# Antibody substitutions against an Fe-S cluster protector protein

The target is an Fe-S cluster protector protein from the Terrabacteria group.

Target sequence: MARVTCVRCGTENEGLTAPPLGGALGREIVARVCVDCWVAWRDESFRLINHLGLKPADPSDRQRLYVILREYLKLPAAAESPSG

Starting antibody Fv, numbered sequentially along each chain: VH: EVQLQQSGTVLARPGTSVKMSCKASGYTFTDYNIHWVKQRPGQGLEWIGSIDPGTGSANYKQKFKGKAKLTAVTSASTAYMEVNSLTNEDSAVYYCTREDGEGILLYWGQGTLVTVSA VL: DIQMTQTTSSLSASLGDRVTIGCRASQDVPPLLNWYQQKPDGAVRLLIYYANMLLSGVPSRFSGSGSGTHFSLTISNLEQEDIGTYFCHQILQLPTTFGSGTKLEIK

Computed backbone of the complex, before any changes:
Amino acid sequence: MARVTCVRCGTENEGLTAPPLGGALGREIVARVCVDCWVAWRDESFRLINHLGLKPADPSDRQRLYVILREYLKLPAAAESPSG
Amino acid sequence: EVQLQQSGTVLARPGTSVKMSCKASGYTFTDYNIHWVKQRPGQGLEWIGSIDPGTGSANYKQKFKGKAKLTAVTSASTAYMEVNSLTNEDSAVYYCTREDGEGILLYWGQGTLVTVSA
Amino acid sequence: DIQMTQTTSSLSASLGDRVTIGCRASQDVPPLLNWYQQKPDGAVRLLIYYANMLLSGVPSRFSGSGSGTHFSLTISNLEQEDIGTYFCHQILQLPTTFGSGTKLEIK
Repeated sequence: MARVTCVRCGTENEGLTAPPLGGALGREIVARVCVDCWVAWRDESFRLINHLGLKPADPSDRQRLYVILREYLKLPAAAESPSG
Repeated sequence: EVQLQQSGTVLARPGTSVKMSCKASGYTFTDYNIHWVKQRPGQGLEWIGSIDPGTGSANYKQKFKGKAKLTAVTSASTAYMEVNSLTNEDSAVYYCTREDGEGILLYWGQGTLVTVSA
Repeated sequence: DIQMTQTTSSLSASLGDRVTIGCRASQDVPPLLNWYQQKPDGAVRLLIYYANMLLSGVPSRFSGSGSGTHFSLTISNLEQEDIGTYFCHQILQLPTTFGSGTKLEIK
């Protein structure tokens, strides 16, 4: 079990065992975010999807969700998002 | 539009290896993981593993570690899977599929049939 | 590993029927459950993600429901093109796993 000093909560906690998302964002999350903060984001994301009427399978809606994800987890803002 | 085009049918002898391809188009290849799924005749779908084409890092289901090797060539927008030490149990259709980012398998290749016979 | 159970391996129904296919996870996976259709020719497509979200372009006669460990896929007004095998799929943890599949035939 890897330990991480979580950028969101500021404490040293249990990290994720694998990137929870593909690509660069997933690598940032596994490197910097603890399990508890990731689970908190996941719970919040379902509420946001329902509230904002997002369709995460749509690339533009996924991009919007990832912008909010970065703010929530206190990760740096991303460059231009992927297409597809 | 996103497409995954897989290589053609393979007829192989036991003890040999097969390397199959999955050519991606319609999106930035390094932005999404590629997953591989096995289906034996008359049976269900079984996840083999996935690859991050941006780094070449792969994850495997335990039973396929050392049996399957996932690679990607970014300049060709192509993912590969090699299956070694072929036996009759490796006779299957193998699908490549592109995730949405979280592991939802949005786009599927047409499958590659591998038949292993003496 | 999370086991996904589809106890009905095959079922037969008439055109126009409402059909429900069940799926049970060995632990909570909400809502990280998807449904796929495999046509008789082997082509696979996603129908439902996040348990109940219909993919754009999939006919609205398909719907998903459930939470926790129990999930279902419903096809209302069954059509000939709905022949195939339906798989549930969890993405909560690796290895990601599929149900054994439910083959749907039209009688």

None of these antibodies was made or assayed, so every structure and binding effect is a prediction.

## 1. Light-chain L32I and L92V

How do light-chain L32I in CDR-L1 and L92V in CDR-L3 compare with the starting reference?

This design is expected to be a weaker binder. Ile32 keeps leucine's contacts with target Arg42 and Phe46, but the shorter Val92 no longer grazes Arg42. Light-chain Pro30 settles against target Phe46, while heavy-chain Glu102 leaves target Leu21. The lost packing may explain the decline, and the reference stays.

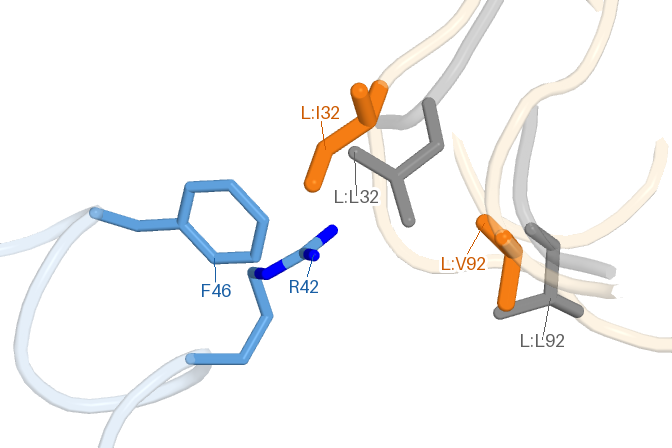
Light-chain L32I and L92V near Arg42 and Phe46, with old side chains gray, new ones orange and target residues blue. Each close-up shows one of several predicted models, with close polar atoms joined by dashes; only those that persist from model to model count as bonds in the text.

## 2. Heavy-chain E102I

What does heavy-chain E102I do in CDR-H3?

It is predicted to be neutral and is not kept. Glutamate rests against target Leu21, whereas isoleucine meets Pro56 and Arg62. The backbone hydrogen bond from heavy-chain Gly101 moves from target Gly22 to Tyr66, suggesting an even trade of contacts.

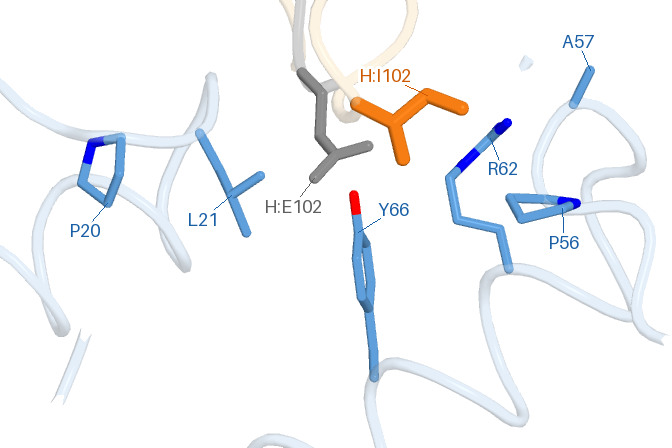
Heavy-chain E102I with target Leu21, Pro56, Arg62 and Tyr66.

## 3. Light-chain P30R and L94M

What follows from light-chain P30R in CDR-L1 with L94M in CDR-L3?

The pair is computed to be unfavorable, so the reference stands. Arg30 forms a salt bridge with target Asp43, replacing proline's faint contact with Phe46, and Met94 loses leucine's brush with target Ala18. The new charge pairing is evidently not enough, though the contacts do not explain the decline well.

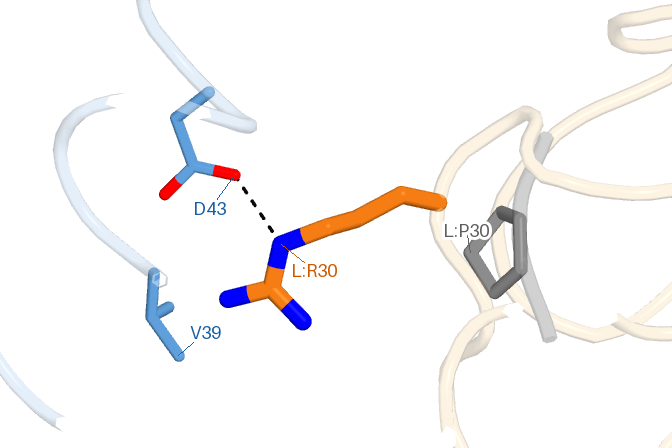
Light-chain P30R with target Val39 and Asp43.

## 4. Light-chain Y49R

How does the light-chain framework substitution Y49R fare?

The design is expected to be a much weaker binder and is discarded. Tyr49 lies against target Pro56 and Ala57, but with arginine the complex cannot be modelled reliably. A flexible, charged side chain is probably a poor replacement for a flat ring on this nonpolar patch.

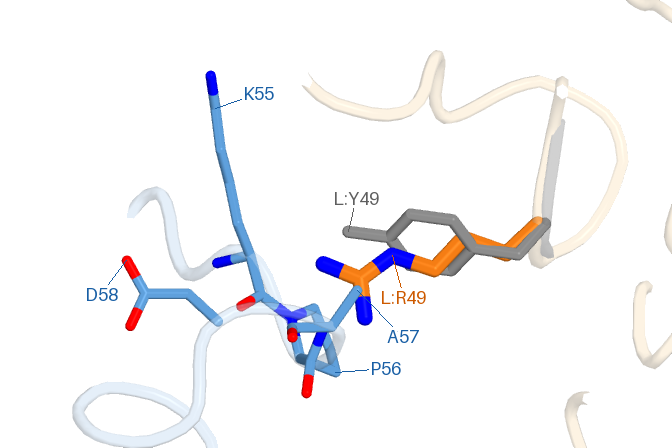
Light-chain Y49R, overlaid on the reference pose, near target Pro56 and Ala57.

## 5. Heavy-chain N33D and light-chain L32I

What happens when heavy-chain N33D in CDR-H1 joins light-chain L32I?

The combination is predicted to be strongly deleterious and is dropped. In the reference, Asn33 skims target Gly22 and Gly23, while Leu32 contacts target Arg42 and Phe46. The new binding mode is uncertain. A negative charge beside the glycine loop may be costly, but that effect is not isolated.

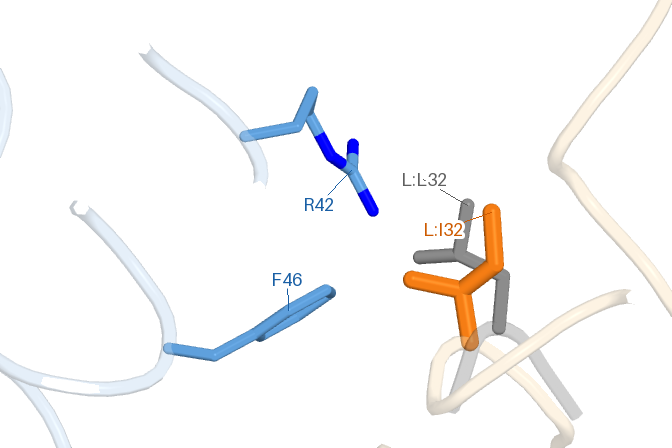
Light-chain L32I with target Arg42 and Phe46.

## 6. Heavy-chain G54E

What is the effect of heavy-chain G54E in CDR-H2?

It is computed to be favorable, and this design becomes the reference. Glycine has no lasting target contact, while glutamate just reaches target Arg27, already salt-bridged to heavy-chain Asp52. Extra negative charge near that arginine plausibly helps, even without a second salt bridge.

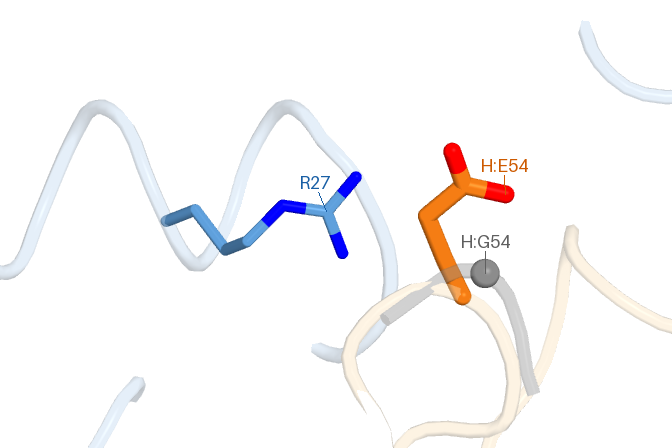
Heavy-chain G54E with target Arg27.

## 7. Heavy-chain E102M and light-chain L32I

How does heavy-chain E102M fare alongside light-chain L32I?

Together they are predicted to be neutral, leaving the reference unchanged. Met102 retains target Leu21 and adds Pro56 and Arg62. Ile32 keeps target Phe46 but loses Arg42, and light-chain Met53 parts from target Ile49. The gains and losses may cancel.

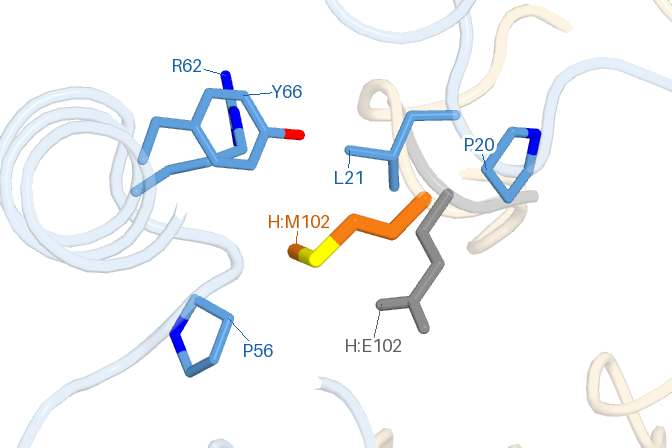
Heavy-chain E102M with target Leu21, Pro56 and Arg62.

## 8. Light-chain P31L

What does light-chain P31L change in CDR-L1?

It is predicted to be neutral and is not adopted. Proline and leucine both sit against target Phe46, so either nonpolar side chain appears adequate for that aromatic ring.

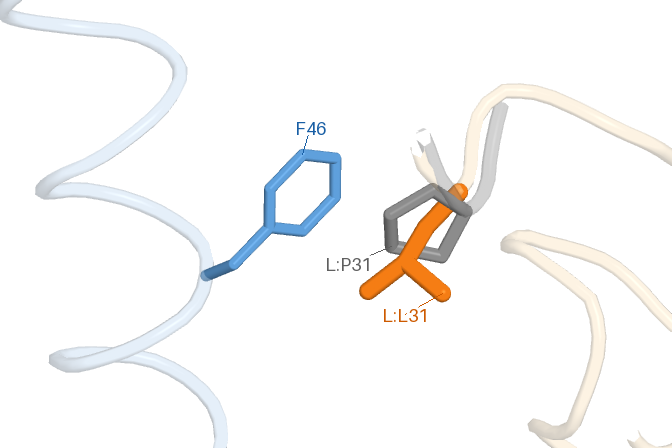
Light-chain P31L with target Phe46.

## 9. Heavy-chain N33Y and T55D

What comes of heavy-chain N33Y with T55D in CDR-H2?

This design is expected to be a far weaker binder and is set aside. Asn33 lightly contacts target Gly22 and Gly23, and Thr55 leans on target Arg27, but the variant has no dependable placement. Tyrosine may crowd the glycine loop, although Asp55 could also be responsible.

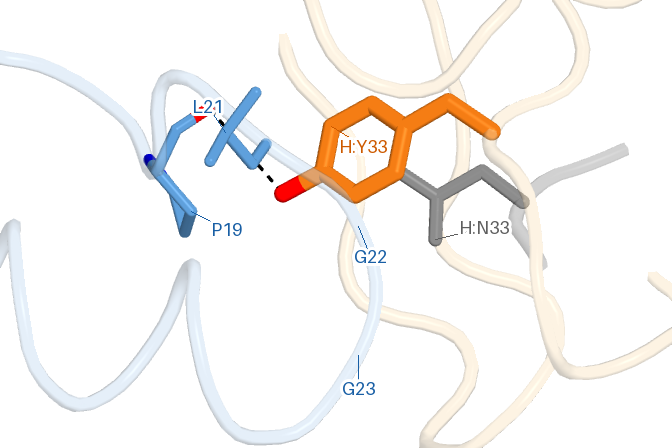
Heavy-chain N33Y with target Pro19, Leu21, Gly22 and Gly23.

## 10. Heavy-chain R98S and light-chain Y49R

How does heavy-chain R98S in CDR-H3 combine with light-chain Y49R?

The pair is computed to be highly unfavorable and is not kept. Serine removes a positive charge near target Arg62, which might ease repulsion. However, Tyr49's ring covers target Pro56 and Ala57, and the residue hydrogen-bonds to the Ala57 backbone. The new geometry is unresolved, as with Y49R alone, so that substitution could account for the result.

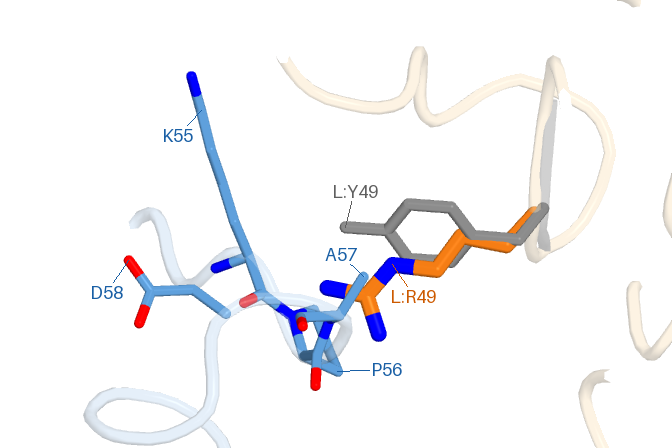
Light-chain Y49R, superimposed on the reference pose, beside target Pro56 and Ala57.

## 11. Heavy-chain N33L and light-chain M53I

What results from heavy-chain N33L with light-chain M53I in CDR-L2?

The design is expected to be a stronger binder and becomes the reference. Where asparagine only skims the glycine loop, Leu33 nestles against target Leu21 and Gly22, a plausible hydrophobic match. Ile53 touches target Ile49, Lys55 and Pro56 more lightly than methionine does, and grazes Leu54.

Elsewhere on the heavy chain, Glu102 gains contact with target Trp38 and a salt bridge to Arg42, and Asp31 forms a backbone hydrogen bond with target Gly23. Thr55 loosens from target Arg27, while Asp100 and Gly101 lose their backbone hydrogen bonds to target Arg62 and Gly22, respectively. Neither substitution can be credited alone.

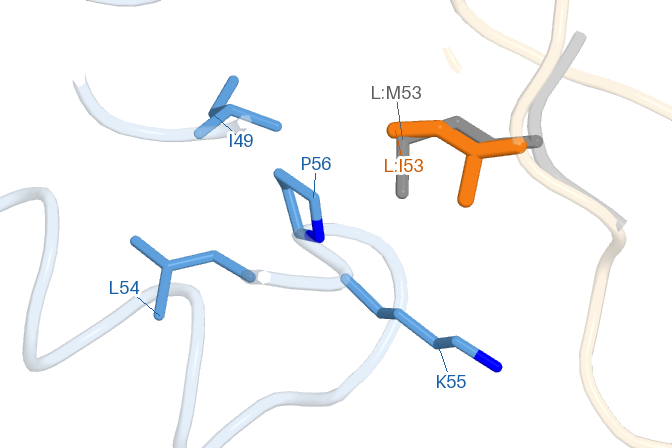
Light-chain M53I with target Ile49, Leu54, Lys55 and Pro56.

## 12. Heavy-chain D31R and light-chain L94Q

How do heavy-chain D31R in CDR-H1 and light-chain L94Q fare?

They are predicted to be strongly deleterious, and the reference holds. Asp31 shares a backbone hydrogen bond with target Gly23, and Leu94 brushes target Ala18. Arginine could in principle keep that bond, and with no trustworthy model of the new complex, the cause remains unclear.

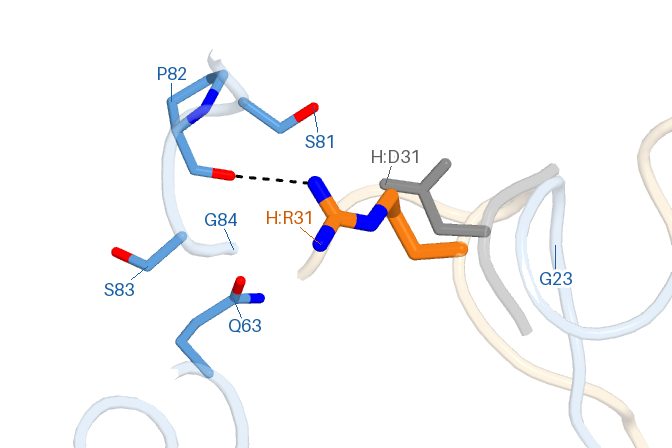
Heavy-chain D31R with target Gly23, Ser83 and Gly84.

## 13. Heavy-chain L106W and light-chain P31L

What happens with heavy-chain L106W in CDR-H3 plus light-chain P31L?

A much weaker binder is expected, so both are dropped. Leu106 grazes target Ala57 and Pro31 meets target Phe46, but the variant's position is uncertain. Since P31L alone is neutral in an earlier reference, tryptophan's bulk is the likelier cause.

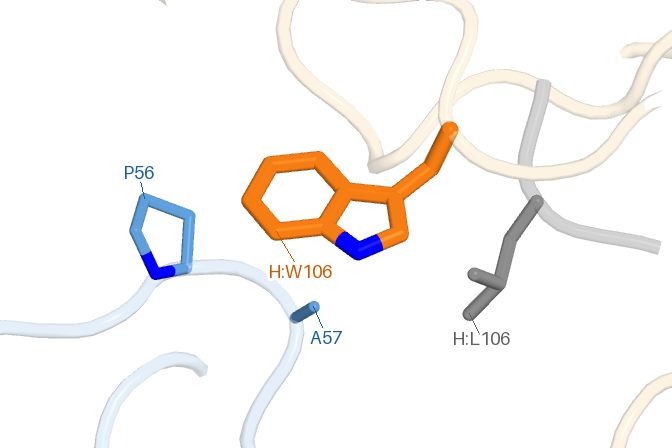
Heavy-chain L106W with target Pro56 and Ala57.

## 14. Heavy-chain D52E and I104L

What do heavy-chain D52E in CDR-H2 and I104L in CDR-H3 do?

They are predicted to be neutral and are not retained. The longer Glu52 preserves the salt bridge to target Arg27 and adds packing with it and Pro19. Leu104 keeps target Ala57 but loses Pro56. Among other heavy-chain residues, Thr30's backbone bonds to target Arg27, Arg98 and Asp100 draw away from target Arg62, and Glu102 leaves target Trp38. These shifts seem to balance.

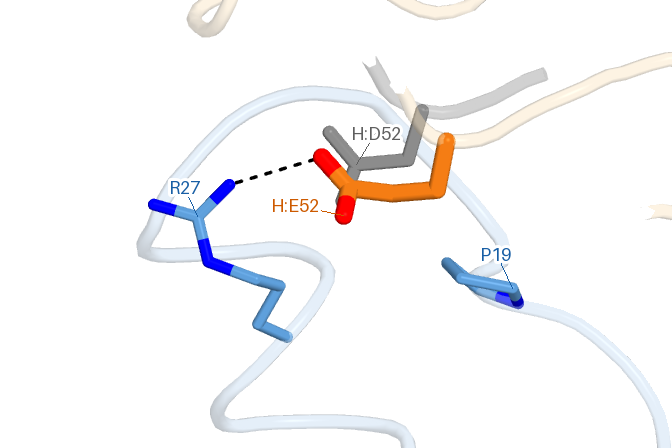
Heavy-chain D52E with target Pro19 and Arg27.

## 15. Heavy-chain L33A and light-chain L32F

What follows from heavy-chain L33A with light-chain L32F?

The combination is computed to be very unfavorable and is discarded. No reliable arrangement emerges. Alanine may leave a gap where Leu33 meets target Leu21 and Gly22, while phenylalanine may overfill Leu32's place against target Arg42 and Phe46.

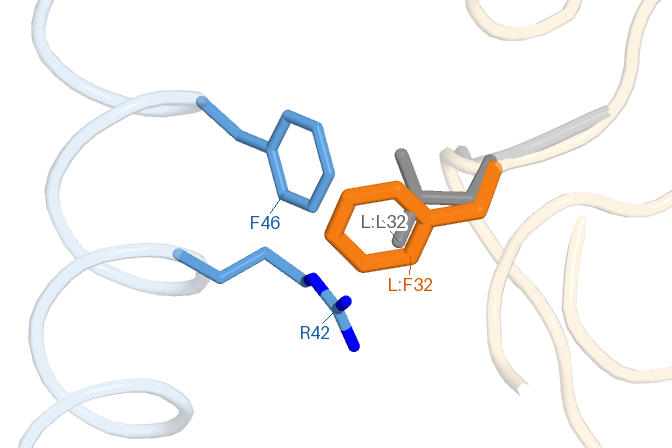
Light-chain L32F, laid onto the reference pose, with target Arg42 and Phe46.

## 16. Heavy-chain T55I and light-chain P31N

How does heavy-chain T55I with light-chain P31N compare?

This design is expected to be a far weaker binder, and the reference remains. Thr55 only skims target Arg27, while Pro31 rests on target Phe46. Polar asparagine may suit that ring less than proline or leucine does, but the modelled complex is doubtful and Ile55 could contribute.

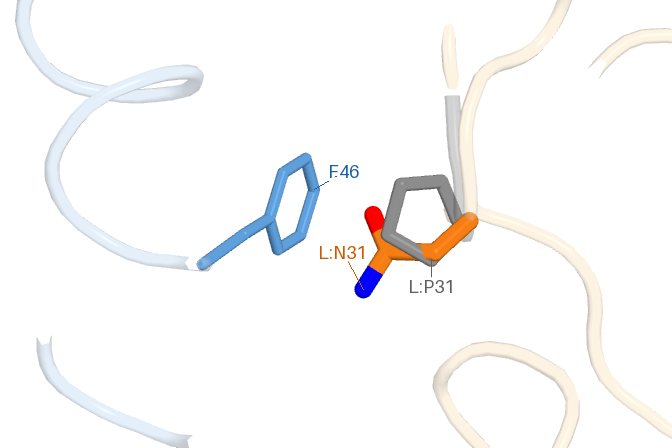
Light-chain P31N, overlaid on the reference pose, with target Phe46.

## 17. Heavy-chain E99Q and light-chain P30N

What is the effect of heavy-chain E99Q in CDR-H3 with light-chain P30N?

The pair is predicted to be beneficial and is carried forward. Glu99 merely brushes target Pro20, whereas Gln99 hydrogen-bonds to its backbone, presumably because an amide can donate to a carbonyl and a carboxylate cannot. Neither Pro30 nor Asn30 holds a target contact, though an indirect effect is possible. On the heavy chain, Leu33 also reaches target Pro19, Tyr32 meets target Gly84, and Gly101 forms a backbone hydrogen bond with Gly84.

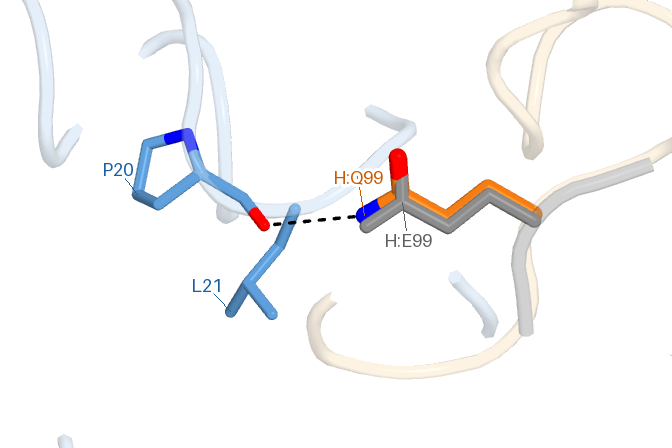
Heavy-chain E99Q with target Pro20 and Leu21.

## What this target wants

Design 17 is the best overall, with a confidently modelled interface, and is expected to be a much stronger binder than the start. It carries heavy-chain N33L, G54E and E99Q and light-chain P30N and M53I.

Final sequence: VH: EVQLQQSGTVLARPGTSVKMSCKASGYTFTDYLIHWVKQRPGQGLEWIGSIDPETGSANYKQKFKGKAKLTAVTSASTAYMEVNSLTNEDSAVYYCTRQDGEGILLYWGQGTLVTVSA VL: DIQMTQTTSSLSASLGDRVTIGCRASQDVNPLLNWYQQKPDGAVRLLIYYANILLSGVPSRFSGSGSGTHFSLTISNLEQEDIGTYFCHQILQLPTTFGSGTKLEIK

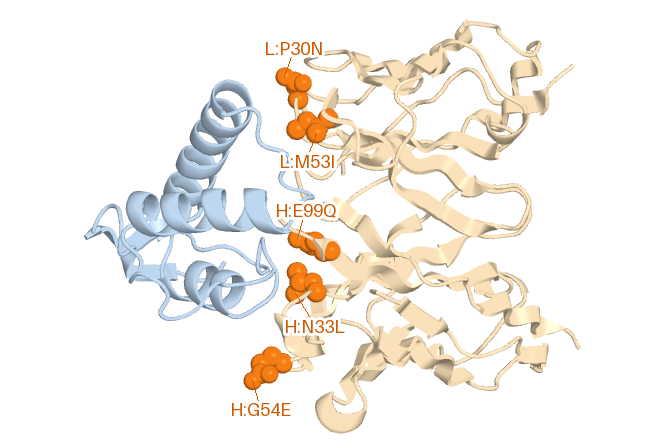
The final complex, with the target pale blue, the binder pale orange and substituted side chains as orange spheres.

On the heavy chain, the predictions favor a medium-sized hydrophobic residue at 33 and a hydrogen-bond donor at 99 for the target's Pro19–Gly22 loop, although each arrives with a second substitution. Acidic residues at 52 and 54 suit target Arg27. Asp100 and Glu102 pair with target Arg62 and Arg42, though 102 tolerates hydrophobic residues in earlier references. Asp31, Tyr32 and Gly101 hold the target's Ser83–Gly84 tail, and Ile104 covers target Pro56 and Ala57.

On the light chain, they favor aliphatic residues at 31 and 32 against target Phe46, Tyr49 over target Pro56 and Ala57, and Tyr50 against target Phe46, Ile49 and Pro56.

The clearest thing to avoid is arginine at light-chain 49. Paired substitutions also argue, less firmly, against aspartate, tyrosine or alanine at heavy-chain 33, arginine at heavy-chain 31, tryptophan at heavy-chain 106, and asparagine at light-chain 31 or phenylalanine at light-chain 32.